The binder covers a patch of mostly beta strand on its target, a DUF192 domain-containing protein from Stenotrophomonas. The patch combines an exposed strand edge, aromatic side chains and several arginines. The structures are models, so every effect on binding is a prediction, not a measurement.

Target: MQRLALYRQGHCLLADVGHARRWHQRARGLLLRAPLQPGQGLLIEPCASVHTCFMGYALDLVFLDRAQRVLGWRENLPPWRAAGLRGAHATLELPAGSLIGLGLQIGQALHWQPSPPAPSTDATDMETP

Starting binder, 70 residues: QFDRAAFRRVLEYPGRDGRLSRAGIERILDILERAFERGPMEVEFSPEGVRVIDPESGRSRFYAFADFAQ

Backbone model:
């Protein structure tokens, strides 16, 4: 699964977003994966609706058109819910509370880049003799 | 597109009260699909049924599983 980063005006807002494009990635969504951590997300494409059934945590959602423009969002969708927006081409799933800091506006185009490789931890995870 | 298969799996999940027939599941899926085709849709699932919510107006309708046992 490709990893994406979200940028705005040179600032990285989300460093580690999975891009689920193949049918089995889209059908599974977040199932059988570790819960999203701050700065992580899942961009499902094509996707116009999602559900939180079988999950133990809430999500923030962003609905996007084919040009990656924000069509709408849903904050704090609890478990056992679904949300959809006719006309959306992609849905971004984030940890609940993530949208508060993003300042999204309707019509805003999201700028995606491939995530850089995970930084080496050799400097911070050194073996000691 | 409305992902009918995903919602069917939710409605078939073990642990529901068992009053929802296979035909009832398909009728609820038709309701959800029509609601999705009209615009923004939100759904709340509970042991007793589903609530279909129009997030723009806040209006909703509850569909009790007991009414879909046939």
């Amino acid at each position: 699964m490709q990893r994406l980063a979200l940028y705005r005006q040179g600032h990285c807002l989300l460093a580690d977003v999975g891009h689920a494009r193949r049918w089995h990635q889209r059908a599974r969504g977040l199932l059988l994966r570790a819960p999203l951590q701050p700065g992580q997300g899942l961009l499902i494409e094509p996707c116009a609706s999602v559900h939180t059934c079988f999950m133990g945590y809430a999500l923030d959602l962003v609905f996007l058109d084919r040009a990656q423009r924000v069509l709408g969002w849903r904050e704090n969708l609890p478990p056992w819910r679904a949300a959809g927006l006719r006309g959306a081409h992609a849905t971004l799933e984030l940890p609940a509370g993530s949208l508060i800091g993003l300042g999204l506006q309707i019509g805003q185009a999201l700028h995606w880049q491939p995530s850089p490789p995970a930084p080496s931890t050799d400097a911070t995870d050194m073996e000691t003799p | 597109q409305f992902d009918r298969a995903a919602f069917r799996r939710v409605l078939e999940y073990p642990g529901r009260d068992g009053r929802l027939s296979r035909a009832g599941i398909e009728r609820i899926l038709d309701i959800l699909e029509r609601a999705f085709e009209r615009g923004p849709m939100e759904v709340e699932f509970s042991p007793e049924g589903v609530r279909v919510i129009d997030p723009e107006s806040g209006r909703s309708r509850f569909y009790a599983f007991a009414d879909f046992a046939q």

The binder's first strand pairs with target W80, A82 and G84 through backbone hydrogen bonds, and two helices lie alongside. Each variant is made from the running best and compared with it.

## Positions 36 and 42

Binder F36 rests against target A48, G84, L85 and R86, while binder E42 forms salt bridges with R74 and R81 and touches L77. What does F36Y/E42F do?

It is predicted to bind far worse. Y36 keeps its neighbors and adds a hydrogen bond to the L85 backbone. F42 lies against R74 and A83 without salt bridges, and binder Y13 loses target W80. Lost charge pairing is a plausible cause, though neither swap is isolated.

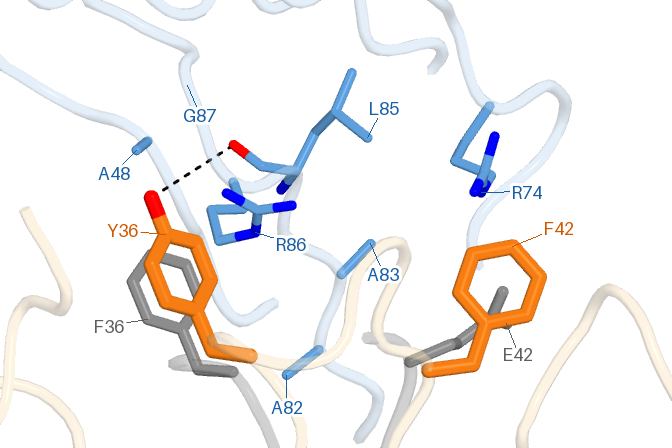
F36Y/E42F near target A48, R74, A83, L85 and R86, with old side chains gray, new ones orange and target residues blue. These views use one predicted model apiece and draw its polar contacts as dashes; the discussion ignores those that don't recur across predictions.

## Positions 42 and 45

Binder F45 touches target C53, W80, R81 and A82. Can it take a hydroxyl while E42 gives up the charge that pairs with the arginines, in E42Q/F45Y?

Predicted binding is greatly reduced, and the model cannot place the binder reliably. Weaker charge attraction or a crowded hydroxyl could be responsible.

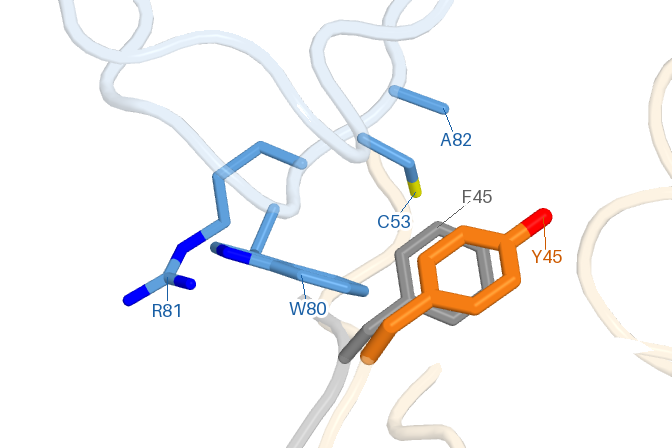
F45Y beside target C53, W80, R81 and A82.

## Position 10

Binder V10 sits against target H51 and C53. How does V10S fare?

It ranks far lower. Serine keeps C53 but loses H51, suggesting that valine's branched, nonpolar side chain fills space that serine cannot.

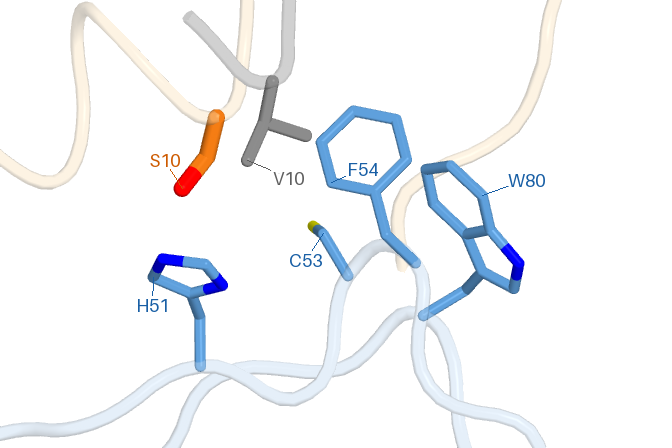
V10S with target H51, C53, F54 and W80.

## Positions 7 and 39

In the binder's first helix, F7 touches target A82, and in a loop G39 grazes R86. What follows from F7Y/G39I?

The calculation strongly disfavors it and yields no trustworthy placement. Glycine permits backbone angles that isoleucine resists, so the loop may suffer, but this pair alone cannot assign blame.

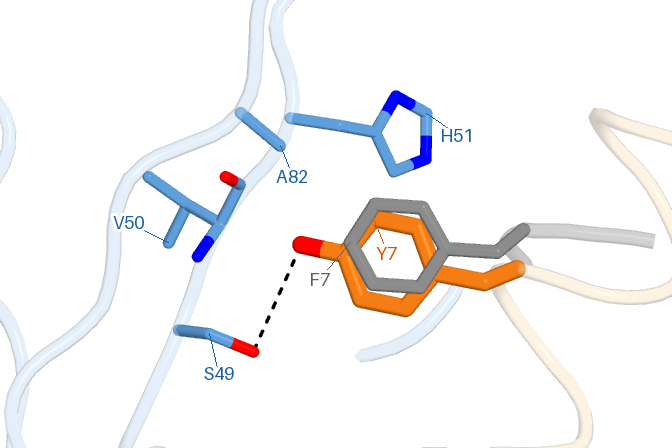
F7Y near target S49, V50, H51 and A82.

## Positions 36 and 61

Binder F36 covers target A48 and G84 through R86, whereas binder R61 has no lasting target contact. What about F36D/R61A?

The pair is predicted to be very harmful, leaving the binding geometry uncertain. Aspartate probably suits that largely nonpolar spot poorly, though R61A may contribute.

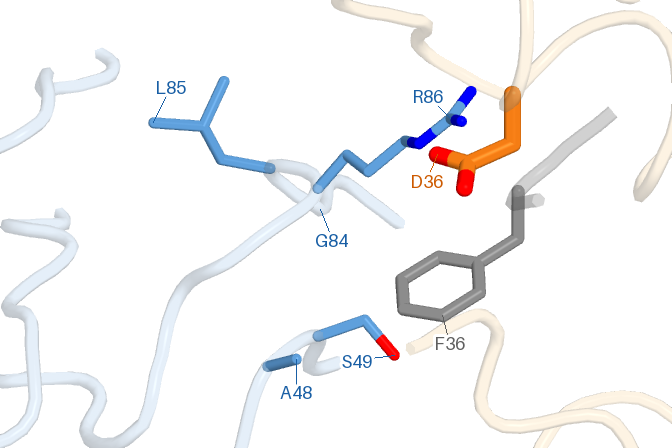
F36D with target A48, S49, G84, L85 and R86.

## Position 36

What if F36A alone removes the binder's ring from target A48, G84, L85 and R86?

Predicted binding is reduced. Alanine only brushes R86, so the ring apparently supplies useful surface contact.

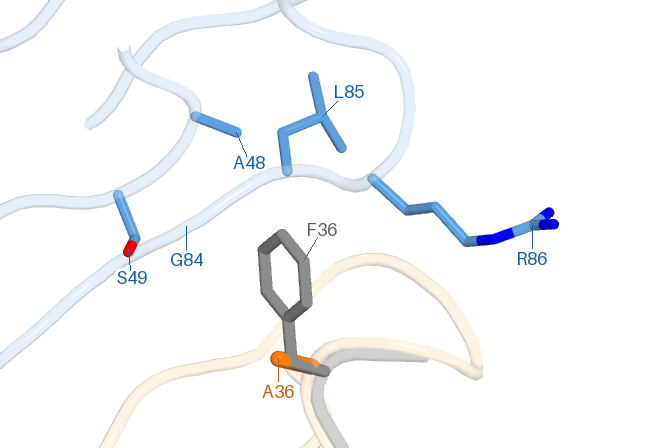
F36A with target A48, S49, G84, L85 and R86.

## Position 7

And F7Y by itself, on the binder ring that touches target A82?

It is predicted to bind better and becomes the running best. Y7 keeps A82 and adds a hydrogen bond to target S49, the likely source of the gain. This points to G39I as the trouble in the earlier pair.

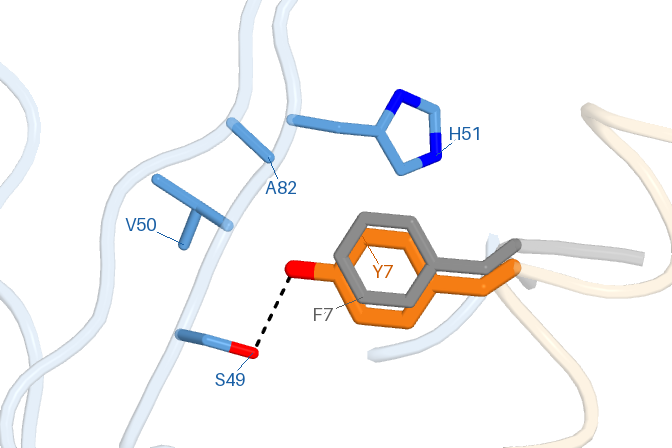
F7Y near target S49, V50, H51 and A82.

## Position 14

Binder P14, in the first helix, makes no consistent contact with the target. Does P14L matter?

The swap is predicted to be helpful and is carried forward. Leucine reaches target W80, probably burying nonpolar surface, and replacing proline may also steady the helix.

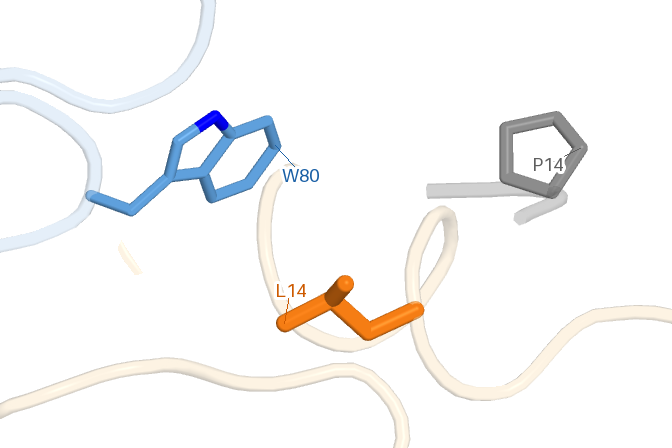
P14L beside target W80, with the old binder laid onto the new pose.

## Position 13

Binder Y13 leans on target F54 and W80. What comes of a larger ring, Y13W?

Predicted binding is essentially unchanged, so Y13 stays. Tryptophan meets the same partners, and its extra area seems to add little.

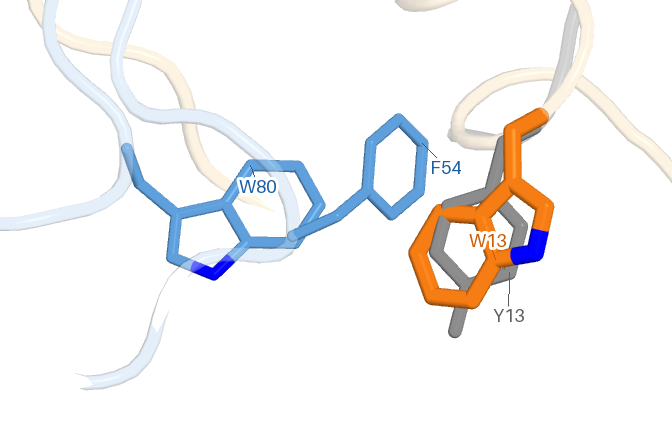
Y13W with target F54 and W80.

## Positions 40 and 41

On the binder's first strand, P40 touches target L85 and M41 pairs its backbone with G84. How does P40V/M41F compare?

It ranks about level and is not kept. V40 retains L85, F41 adds side-chain contact with S49, A83 and G84, and binder G39 gains a backbone hydrogen bond with R86. However, binder F36 loses G84 and V43 loses its packing against A82, so gains and losses may cancel.

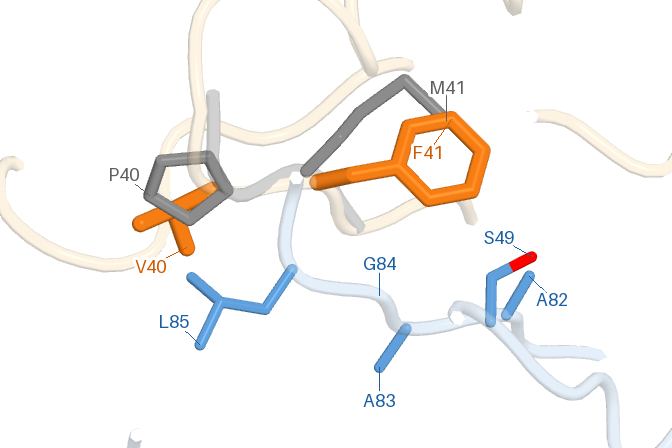
P40V/M41F with target S49 and A82 through L85.

## Positions 40 and 43

Binder P40 touches target L85, and binder V43 both contacts A82 and pairs with its backbone. What does P40Y/V43I bring?

The calculation favors it, making it the running best. Y40 spans A83 and L85, while I43 keeps valine's contacts. G39 again bonds to the R86 backbone, which also happened without a net gain in the previous variant. Broader nonpolar coverage may explain the improvement, but neither swap can claim it alone.

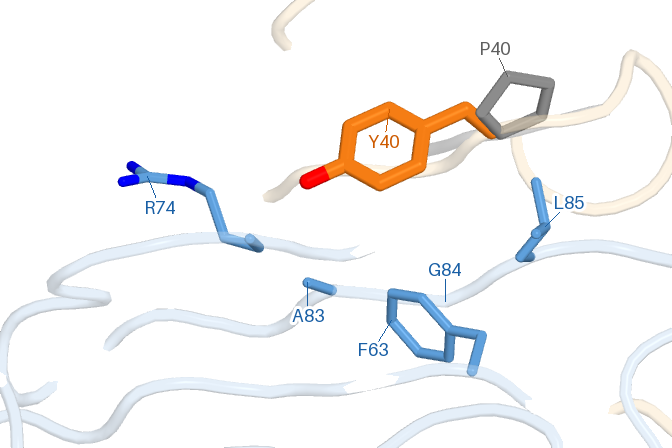
P40Y near target F63, R74, A83, G84 and L85.

## Position 42

Binder E42 bridges to target R74 and R81. How does E42V, with a side chain well suited to strands, perform?

It is predicted to bind worse. Valine touches R74 but forms no salt bridges, and binder Y40 loses A83. Charge seems to count for more here than strand preference.

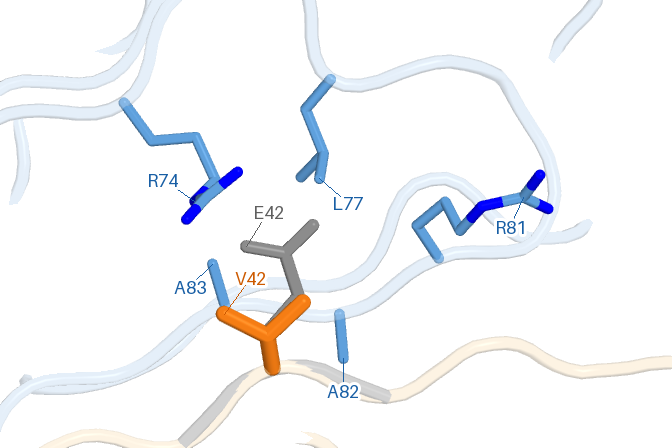
E42V with target R74, L77, R81, A82 and A83.

## Position 13 again

What happens when Y13M puts a flexible chain where the binder's ring meets target F54 and W80?

The swap is predicted to be harmless, with no clear gain, and Y13 stays. Methionine keeps F54 but loses W80, suggesting that the latter contact is dispensable, perhaps because binder L14 also covers W80.

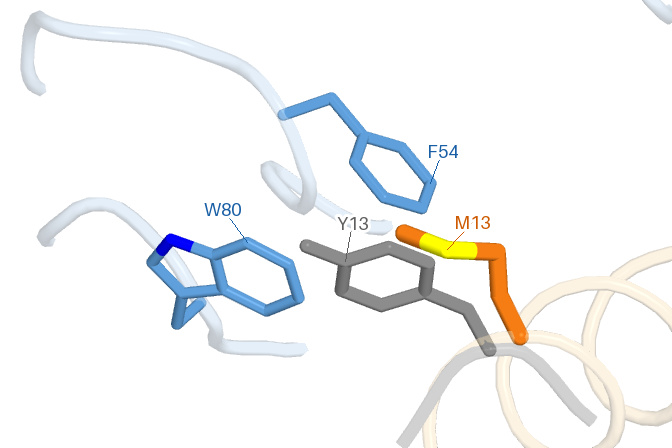
Y13M with target F54 and W80.

## Positions 14 and 37

Binder L14 rests on target W80, and the backbone of binder E37 hydrogen-bonds to R86. Where does L14D/E37K rank?

It ranks lower. D14 scarcely reaches W80, while K37 keeps the backbone bond. Lost nonpolar contact or a positive charge near R86 could each explain the drop.

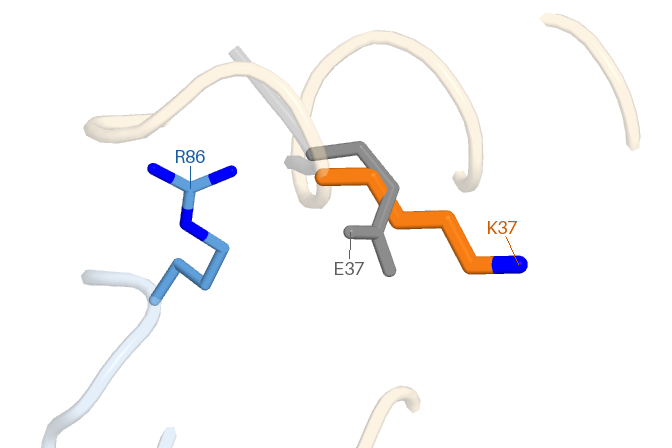
E37K beside target R86.

## Positions 36 and 37

With binder F36 against target A48 and G84 through R86, and E37 bonded to R86 through its backbone, what does F36W/E37M change?

Predicted binding is reduced. W36 trades A48 and L85 for S49, keeps G84, and meets R86 through a backbone hydrogen bond, as does M37. Binder M41 gains packing against G84 and R86, but V10 loses H51, Y40 loses A83 and G39 loses its bond to R86. The bulkier ring may shift the binder, although E37M could share the blame.

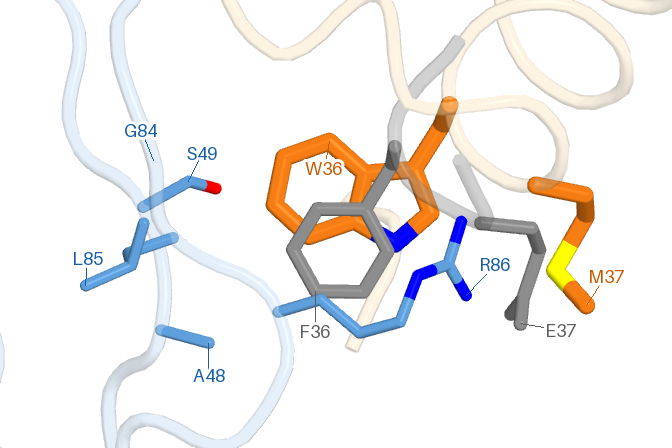
F36W/E37M with target A48, S49, G84, L85 and R86.

## Position 42 again

How does E42N, polar but neutral, compare with the binder glutamate that pairs with target R74 and R81?

The calculation disfavors it. Asparagine hydrogen-bonds to R74 but forms no salt bridges. Binder M41 gains packing against G84, while F36 loses G84 and Y40 loses A83. As with valine, the missing charge is the likely cause.

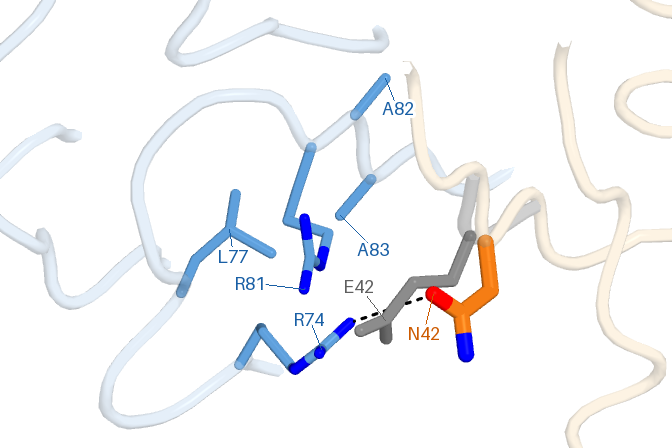
E42N with target R74, L77, R81, A82 and A83.

## What this target wants

The best design overall carries F7Y/P14L/P40Y/V43I. It is predicted to bind far better than the start, and its interface is modeled with confidence.

Its sequence: QFDRAAYRRVLEYLGRDGRLSRAGIERILDILERAFERGYMEIEFSPEGVRVIDPESGRSRFYAFADFAQ

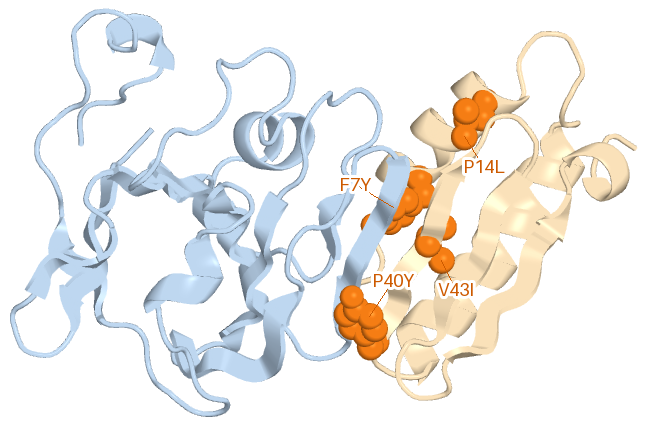
The whole final complex, with the target pale blue, the binder pale orange and the side chains that differ from the start as orange spheres.

The predictions favor a binder that pairs its backbone with the target's strand edge, using positions 39, 41, 43 and 45 against R86, G84, A82 and W80. Along that strand they favor glutamate at 42 for target R74 and R81, and Y40 together with I43 over A82, A83 and L85. Binder E44 and F45 also line the interface, though neither is tested alone.

In the helices, they favor tyrosine at 7 for target S49, valine at 10 for H51 and C53, leucine at 14 for W80, and phenylalanine at 36 for A48 and G84 through R86. Position 13 accepts tyrosine, tryptophan or methionine about equally.

The calculation argues against shrinking binder positions 10 or 36 and against removing the negative charge at 42. On the less direct evidence of paired swaps, it also disfavors isoleucine in place of G39 and aspartate at 14 or 36.